User: The target is MazG nucleotide pyrophosphohydrolase from the Pseudomonas syringae group: MHCNIQILDSEENPWFIGKRDWPAEMVLKLAAERLPKAQELGLNKMQDAIPAFGSALAEVAKNNGSQDDIDKAVFELLMITCVIEQCMGIEADVLTHRDFNFVIYDTGAVRYDRVEAHHA
The starting nanobody is: QVQLVESGGGLVQAGGSLRLSCAASGSISSFSSMGWYRQAPGKQRELVAVIISGRRINYADSVEGRSTISSDNAKNTVYLQLSSLKPEDTAVYYCNANLFLLALEGDEGDYWGQGTQVTVSS

Predicted starting complex, target first:
């Protein structure tokens, strides 16, 4: 599962560009196991859950966070996104072929898109 | 290794208030979640309140409007303010922290305190 991240300044110019890649089976297995806990914690009803994790990533990257801290923040953003998608009824086999492009705005807003992949 | 120590429990009259504290041995800003659970005698442990990514708060329906969760990063402490207490709020209250998003009980990065007793008399 490929994850492309851009963090924008107030003029919408990227000041951080990153790529991460994790096994889709691993990410989706972890998300599925955590789906009941996500529902218990009300994450599926939190309108700003994804933006909160996007903002956390932006702060880590801005404050000269370690590579490990950045990796954790990207993984957490990806995990919460997959959990929310599954809470919305998106099946795991649909998510298996999904790459994510995250755009994190200076306002704290997050946009993410599915990228249609040519991957085998 | 993270240690969580709860304090502020005790005996309180119905309608009263308490503030519970959870002091962490490390920086609380590194946790994906911190919160409070409670367990009454003969019942399963249930969520009371949680802070997710230091910003997003969720309350159980049973305490919504009667509880406030907050954090002080400088003191590495999370607080639970309980008000309008009822005898039904009598339980052991546990602090919980997770390094990873929604770590399951027993997973690496899932930390629990020893609990603090809250007893609400009528």
């Amino acid at each position: 599962m490929h994850c492309n991240i851009q963090i924008l300044d107030s003029e919408e110019n990227p000041w951080f560009i990153g790529k991460r890649d994790w096994p889709a089976e691993m990410v989706l297995k972890l998300a599925a196991e955590r789906l009941p806990k996500a529902q218990e914690l009300g994450l599926n009803k939190m309108q700003d859950a994804i933006p909160a994790f996007g903002s956390a990533l932006a702060e880590v990257a801005k404050n000269n966070g370690s590579q490990d801290d950045i990796d954790k923040a990207v993984f957490e953003l990806l995990m919460i996104t997959c959990v929310i998608e599954q809470c919305m009824g998106i099946e795991a086999d649909v998510l298996t072929h999904r790459d994510f492009n995250f755009v994190i705005y200076d306002t704290g807003a997050v946009r993410y898109d599915r990228v249609e992949a040519h991957h085998a | 290794q993270v240690q969580l120590v709860e304090s502020g429990g005790g005996l309180v009259q119905a309608g009263g208030s308490l503030r519970l504290s959870c002091a962490a041995s490390g920086s609380i800003s590194s946790f994906s979640s911190m919160g409070w659970y409670r367990q009454a005698p003969g019942k399963q442990r249930e969520l009371v309140a949680v802070i997710i990514s230091g910003r997003r708060i969720n309350y159980a329906d049973s305490v919504e409007g009667r509880s406030t969760i907050s954090s002080d990063n400088a003191k590495n402490t999370v607080y639970l303010q309980l008000s309008s207490l009822k005898p039904e709020d009598t339980a052991v209250y546990y602090c919980n922290a997770n390094l990873f998003l929604l770590a399951l009980e027993g997973d690496e990065g899932d930390y629990w305190g020893q609990g603090t007793q809250v007893t609400v008399s009528s």
Where do they meet?

Advisor: On a mostly helical target surface, where hydrophobic Leu41, Leu43 and Phe53 lie among charged residues such as Arg34, Lys37, Asp48 and Glu76. Structures and outcomes here are computed, with binding judged from predicted interfaces rather than measured. Numbering is sequential along each chain, not an antibody scheme, and replacements are always in the binder.

User: The first step is p.Ser53Phe with p.Leu101Arg. Ser53 grazes target Ala52, Phe53 and Ala56; Leu101 rests on target Phe53, its backbone bonded to Glu76. Would you keep or drop this variant?

Advisor: Drop it; predicted binding suffers badly, and no reliable pose emerges. A charge against the hydrophobic patch, or crowding from the added ring, may be responsible.

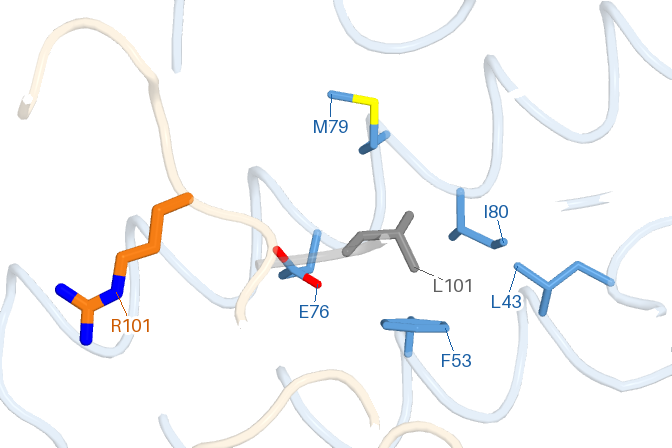
p.Leu101Arg overlaid on the baseline pose near target Phe53 and Glu76, with the old side chain gray, the new orange and target residues blue. Dashes in these pictures mark polar contacts in a single prediction; the text follows the consensus of the predictions, so the two can differ.

User: Consider p.Asn98Ser, p.Leu101Phe and p.Leu102Arg. Asn98 brushes target Lys37, Leu101 meets Phe53, and Leu102 lies against Arg34, Lys37 and Ala38. Would this be a move backward?

Advisor: Yes, predicted binding worsens, and the pose is uncertain. Arginine at 102 could be repelled by target Arg34 and Lys37.

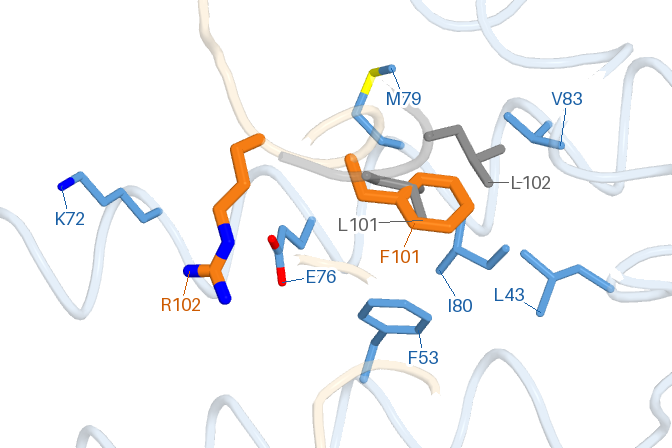
p.Leu101Phe and p.Leu102Arg with target Phe53, Glu76 and Met79.

User: Take p.Leu101Phe with p.Ser30Arg and p.Asp107Glu instead. Ser30 skims target Lys72, and Asp107 pairs with Arg34. How would you describe the impact?

Advisor: Positive, most likely, so this becomes the baseline. Phe101 spreads across target Leu43, Phe53, Glu76, Met79 and Ile80. Arg30 forms a salt bridge with Asp69, and Glu107 retains Arg34. Fuller hydrophobic packing and the added charge pair plausibly both help.

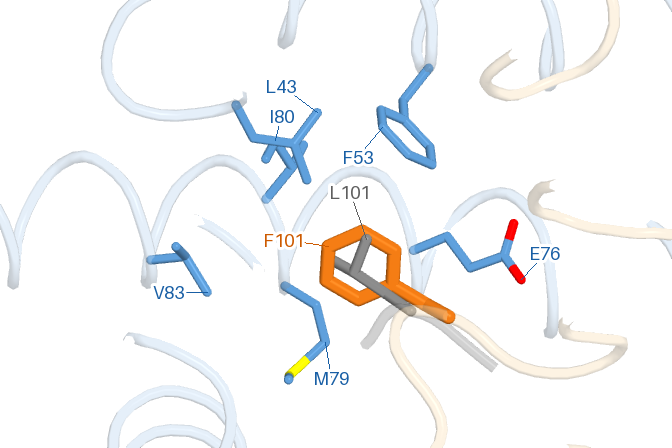
p.Leu101Phe among target Leu43, Phe53, Met79 and Ile80.

User: Now p.Ser32Asp, p.Asn98Phe and p.Phe100Lys. Ser32 hydrogen-bonds to target Lys72 and Glu76, Asn98 to Lys37, and Phe100 lightly touches Lys72 and Glu76. Improvement or regression?

Advisor: A large predicted regression, with no dependable pose. Asp32 may repel target Glu76, while Phe98 cannot make asparagine's side-chain hydrogen bond.

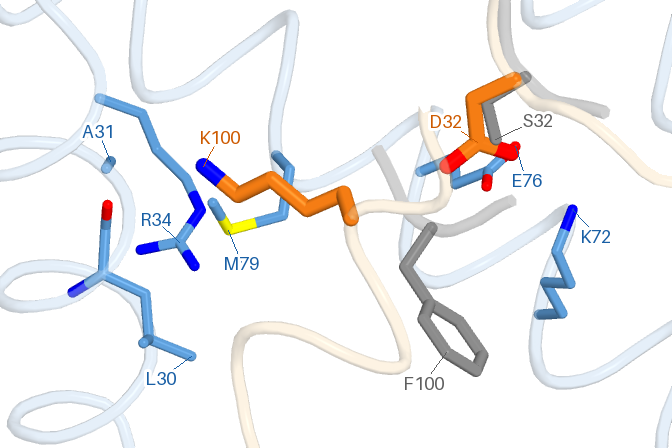
p.Phe100Lys and p.Ser32Asp overlaid on the baseline pose near target Lys72 and Glu76.

User: Next come p.Ser32Phe, p.Arg56Gln and p.Phe101Leu. Ser32 and Phe101 hold the contacts just described; Arg56 meets target Met46 and pairs with Asp48. Does complementarity improve?

Advisor: No, modelled binding worsens. Phe32 trades its hydrogen bonds for packing against target Phe53, Gln56 loses Asp48, and Leu101 loses Leu43 and the backbone bond to Glu76. These losses probably add up.

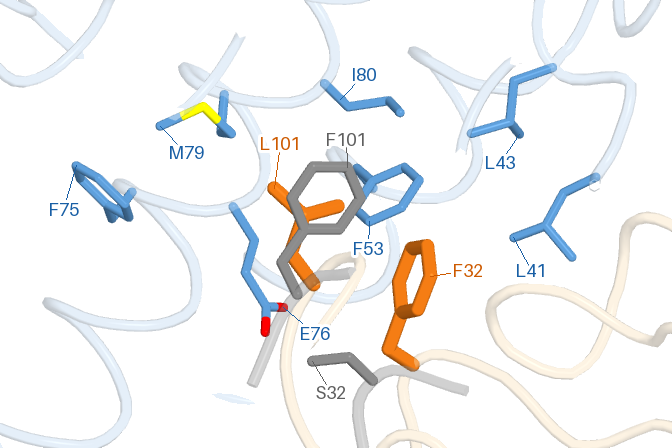
p.Phe101Leu and p.Ser32Phe near target Leu43, Phe53 and Glu76.

User: What about p.Asn58Lys and p.Leu99Lys? Asn58 bonds to the target's Leu41 backbone and touches Met46; Leu99's backbone bonds to Lys72. Gain or loss?

Advisor: Seemingly a gain in predicted binding, and both carry forward. The pose shifts: Lys58 bonds to the backbone of target Gln39 and Glu40, and Lys99 pairs with Asp69. These long, positive side chains may compensate for binder Ser32 losing its hydrogen bonds.

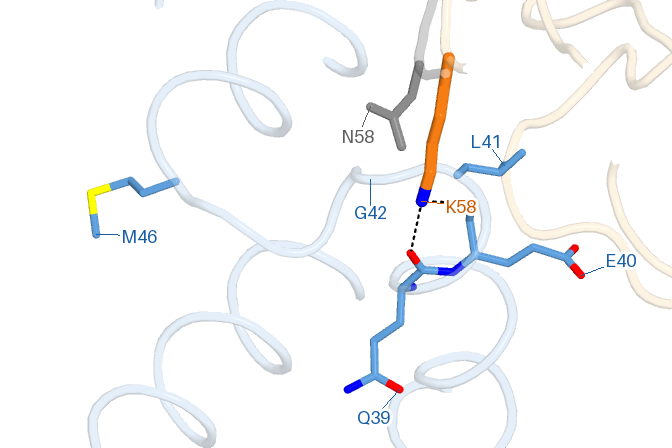
p.Asn58Lys beside target Gln39, Glu40 and Leu41.

User: Try p.Val50Glu and p.Leu102Ser. Val50 contacts target Leu41, while Leu102 nestles against Arg34, Ala38, Phe53 and Glu76. Keep or drop?

Advisor: Drop it; predicted binding falls sharply. In a different pose, Glu50 pairs with target Lys45 and Ser102 bonds to Glu76. Those polar contacts apparently cannot replace the hydrophobic packing.

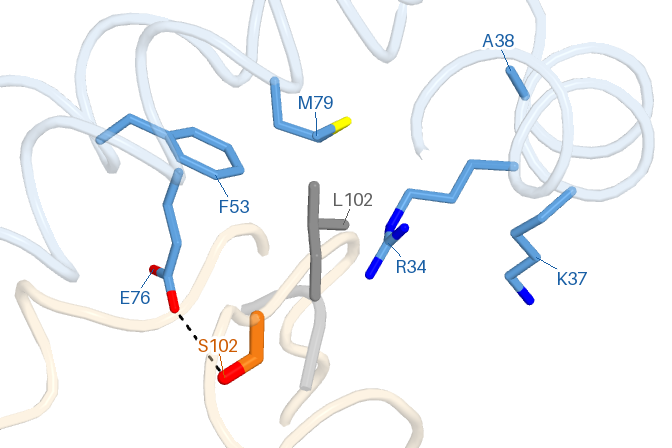
p.Leu102Ser with target Arg34, Ala38, Phe53 and Glu76.

User: Then p.Ser33Thr, p.Arg56Pro and p.Glu108Thr. Ser33 has no stable contact, Arg56 bonds to the backbone of target Leu41 and Gly42, and Glu108 grazes Lys72. Is that a setback?

Advisor: No, a predicted advance, and the new baseline. Thr33 brushes target Leu41, Thr108 still grazes Lys72, and Pro56 holds no lasting contact. Neighboring binder Arg55 now pairs with Asp48 and lies against Leu43 and Ala52. Proline may shape the loop to position it.

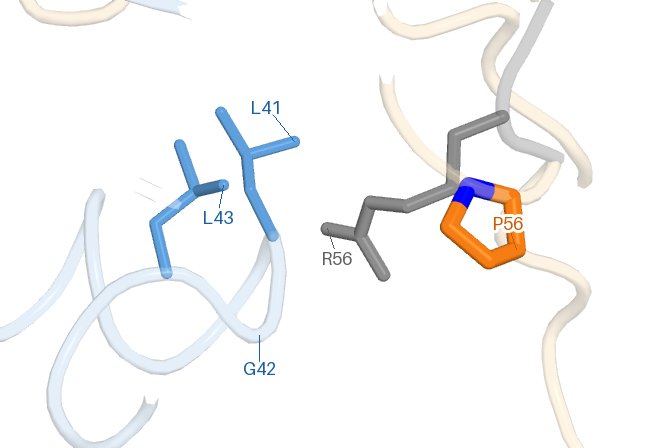
p.Arg56Pro near target Leu41, Gly42 and Leu43.

User: This step is p.Arg55His with p.Ala103Ser. Arg55 has those new contacts, and Ala103's backbone bonds to target Glu76. What is the impact?

Advisor: Strongly negative, most likely. The pose moves, His55 only skims target Asp48 and Ala52, and Ser103's backbone bonds to Lys37 instead. Binder Tyr37 also loses Glu40. Histidine, shorter and mostly neutral, probably cannot sustain the salt bridge.

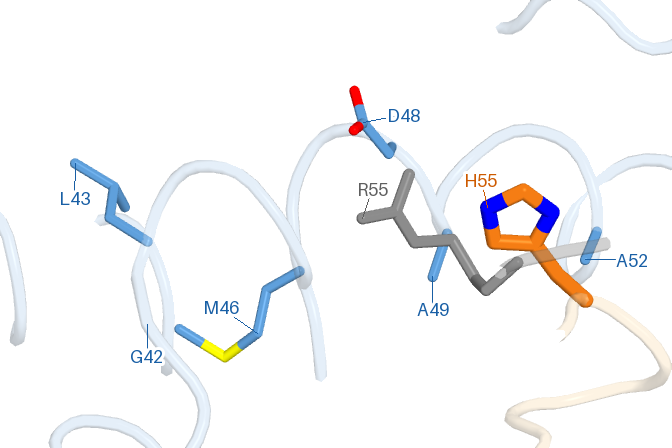
p.Arg55His with target Leu43, Asp48 and Ala52.

User: In p.Met34Leu and p.Asp110Ser, neither original residue consistently touches the target. Improvement or regression over the baseline?

Advisor: A predicted improvement, so both stay. Neither new residue makes steady contact, though binder Thr33 settles against target Leu41, Tyr37 bonds to Lys37, and Lys58 packs against Glu40. The effect seems indirect; the contacts don't reveal its cause.

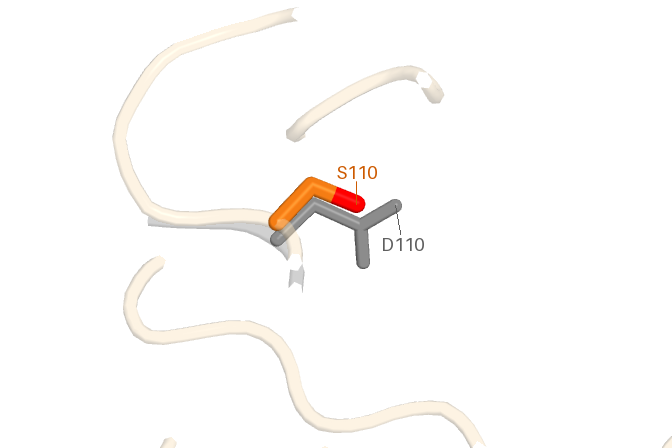
p.Asp110Ser, with no target residue close enough to draw.

User: Consider p.Arg30Tyr and p.Arg55Pro. Arg30 now just brushes target Asn63; Arg55 holds Asp48, Leu43 and Ala52. Is the fit better?

Advisor: No, computed binding worsens. Tyr30 finds no stable partner, and Pro55 touches target Met46 and Ala52 but cannot pair with Asp48, a plausible cause.

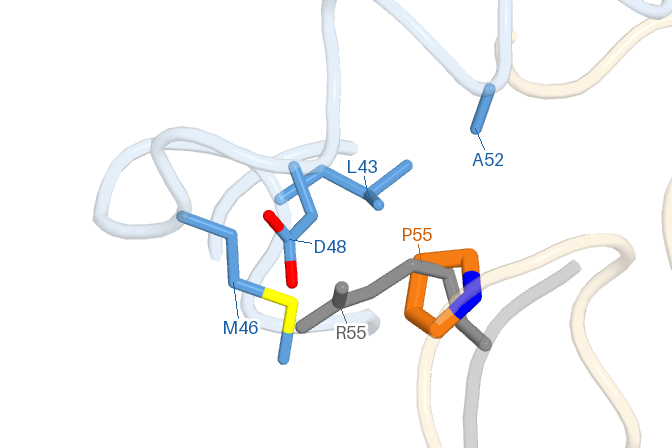
p.Arg55Pro near target Met46, Asp48 and Ala52.

User: Next, p.Phe100His and p.Leu104Tyr. Phe100 lies along target Asp69, Lys72, Ala73 and Glu76, and Leu104 against Arg34 and Lys37. Gain or loss?

Advisor: Seemingly a heavy loss, with no trustworthy pose predicted. Charged residues also offer nonpolar carbon stretches for packing, which smaller, polar histidine or bulkier tyrosine may fit poorly.

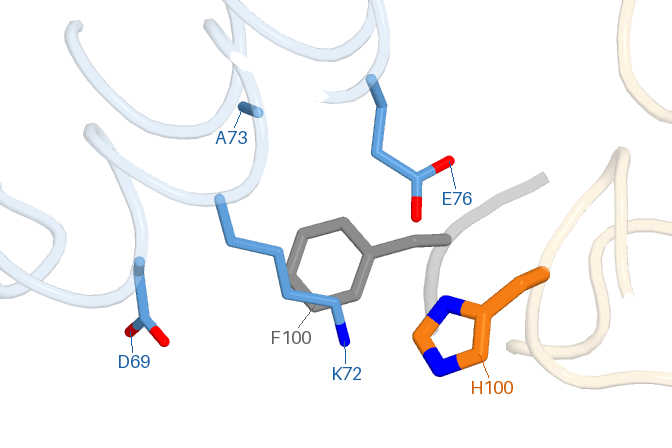
p.Phe100His beside target Asp69, Lys72, Ala73 and Glu76.

User: Pair p.Arg30Tyr with p.Phe101Trp. Arg30 skims target Asn63, and Phe101 now covers Leu43, Ala52, Phe53 and Ala56. Would you keep this one?

Advisor: Drop it; predicted binding suffers greatly. Tyr30 again lacks steady contact. Trp101 keeps the same partners, but binder Lys99 loses target Asp69, Thr33 loses Leu41, and Arg55 loses Ala52. The larger ring may nudge other contacts apart, though its effect isn't isolated.

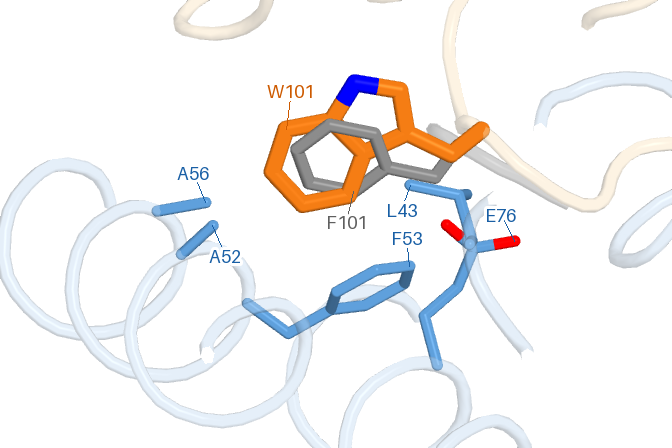
p.Phe101Trp among target Leu43, Ala52, Phe53 and Ala56.

User: Take p.Arg55Phe and p.Asn98Val. Arg55 pairs with target Asp48, and Asn98 lightly touches Lys37. Does this go backward?

Advisor: Yes, a long way in the prediction. Phe55 lies against target Leu43, Asp48, Ala49 and Ala52, and Val98 has no steady partner. Packing at 55 seems a poor substitute for the charge pair.

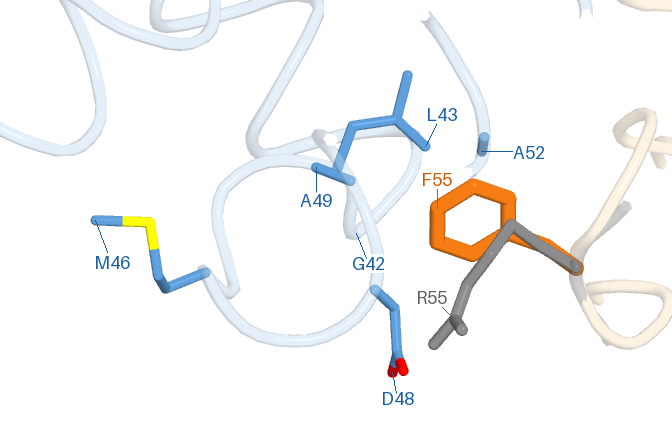
p.Arg55Phe with target Leu43, Asp48, Ala49 and Ala52.

User: Now p.Phe100Tyr, p.Phe101Tyr and p.Leu102Tyr. The originals span target Lys72, Phe53 and Ala38, with 101 and 102 also bonding to Glu76 through their backbones. What effect do you expect?

Advisor: Very negative, most likely; no convincing pose is predicted. Burying hydroxyls and extra bulk in this closely packed stretch may be too costly.

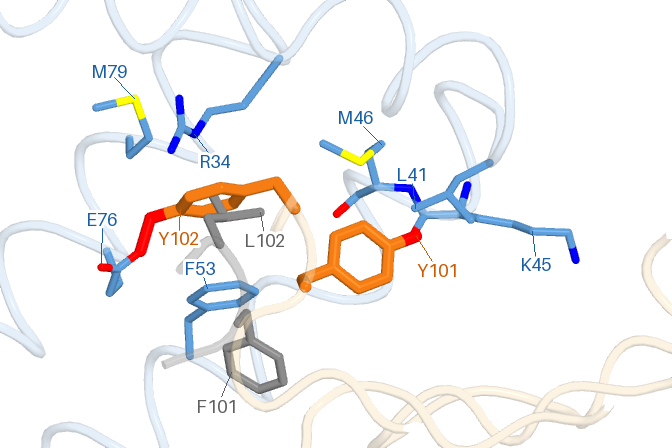
p.Leu102Tyr and p.Phe101Tyr near target Arg34, Phe53 and Glu76.

User: What about p.Ile52Trp, p.Arg55Thr and p.Lys99Phe? Ile52 rests on target Leu41, while Arg55 and Lys99 pair with Asp48 and Asp69. Improvement or regression?

Advisor: A severe predicted regression, without a settled pose. The variant removes the positive partners of both aspartates, and tryptophan may crowd target Leu41.

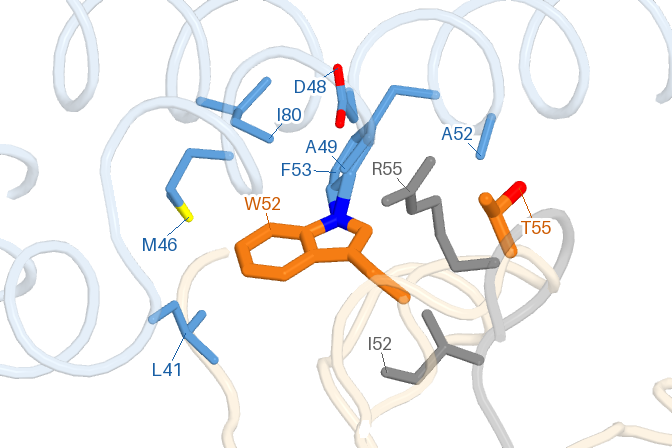
p.Ile52Trp and p.Arg55Thr near target Leu41, Asp48 and Phe53.

User: Consider p.Pro56Arg, p.Phe101Leu and p.Thr108Pro. Pro56 has no stable contact, Phe101 covers the target's Phe53 patch, and Thr108 grazes Lys72. Does complementarity improve?

Advisor: No, predicted binding weakens. Arg56 takes target Asp48 while binder Arg55 loses it, Leu101 gives up Leu43 and Ala56, and Pro108 drifts out of contact. The salt bridge is merely exchanged, so reduced packing may explain the decline.

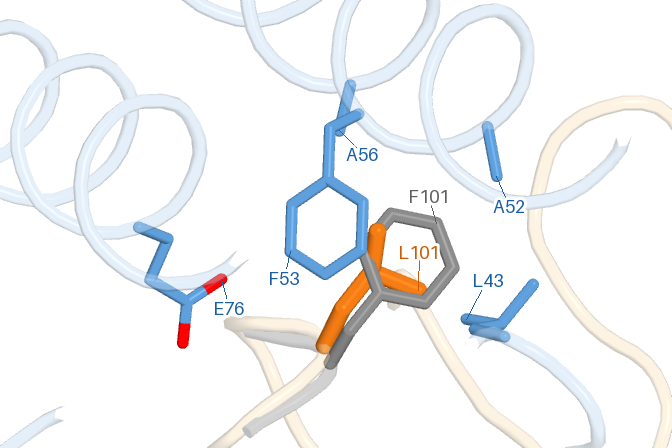
p.Phe101Leu with target Leu43, Ala52, Phe53 and Ala56.

User: Try p.Arg55Glu, p.Phe100Leu and p.Leu102Val. Arg55 pairs with target Asp48, Phe100 lines Asp69 and Ala73, and Leu102 reaches Ala38, Phe53 and Ile80. Gain or loss?

Advisor: Seemingly a major loss, with no credible pose predicted. Glu55 probably repels target Asp48, and the smaller side chains may leave gaps.

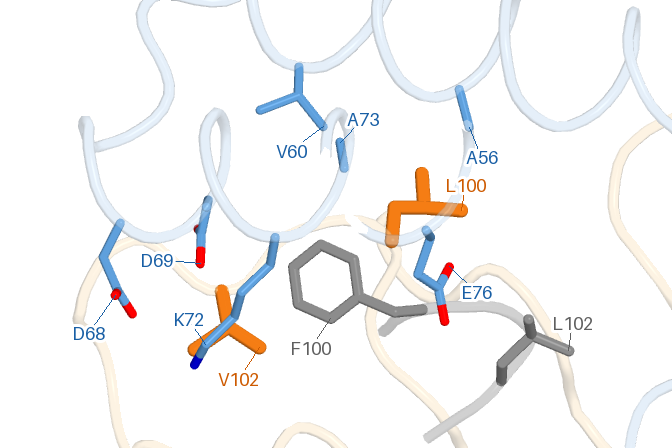
p.Leu102Val and p.Phe100Leu overlaid on the baseline pose near target Asp69, Lys72 and Glu76.

User: Which design is best overall, and what does this target want?

Advisor: The baseline reached with p.Met34Leu and p.Asp110Ser, which has a confident modelled interface and is predicted to bind far better than the start. It also carries p.Ser30Arg, p.Ser33Thr, p.Arg56Pro, p.Asn58Lys, p.Leu99Lys, p.Leu101Phe, p.Asp107Glu and p.Glu108Thr.

Its sequence is: QVQLVESGGGLVQAGGSLRLSCAASGSISRFSTLGWYRQAPGKQRELVAVIISGRPIKYADSVEGRSTISSDNAKNTVYLQLSSLKPEDTAVYYCNANKFFLALEGETGSYWGQGTQVTVSS

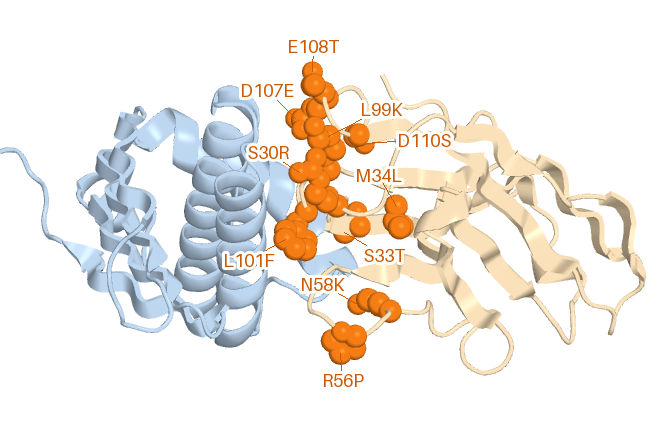
The whole final complex, target pale blue and binder pale orange, with side chains that differ from the start as orange spheres.

The predictions favor a hydrophobic CDR3 core: Phe100 along target Lys72 and Ala73, Phe101 on Leu43 and Phe53, Leu102 against Ala38 and Ile80, and Leu104 by Arg34 and Lys37, with backbone bonds from 101 and 102 to Glu76. Binder Thr33, Val50 and Ile52 cover target Leu41 with modest side chains, while Tyr37 and Lys58 hydrogen-bond to Glu40.

Around that core, they favor opposite charges: binder Arg55, next to Pro56, for target Asp48, Lys99 for Asp69, and Glu107 for Arg34. They disfavor losing the positive charge at 55, or making positions 100 to 102 charged, more polar, smaller or bulkier than Phe-Phe-Leu. Because replacements come in groups, these preferences remain inferences.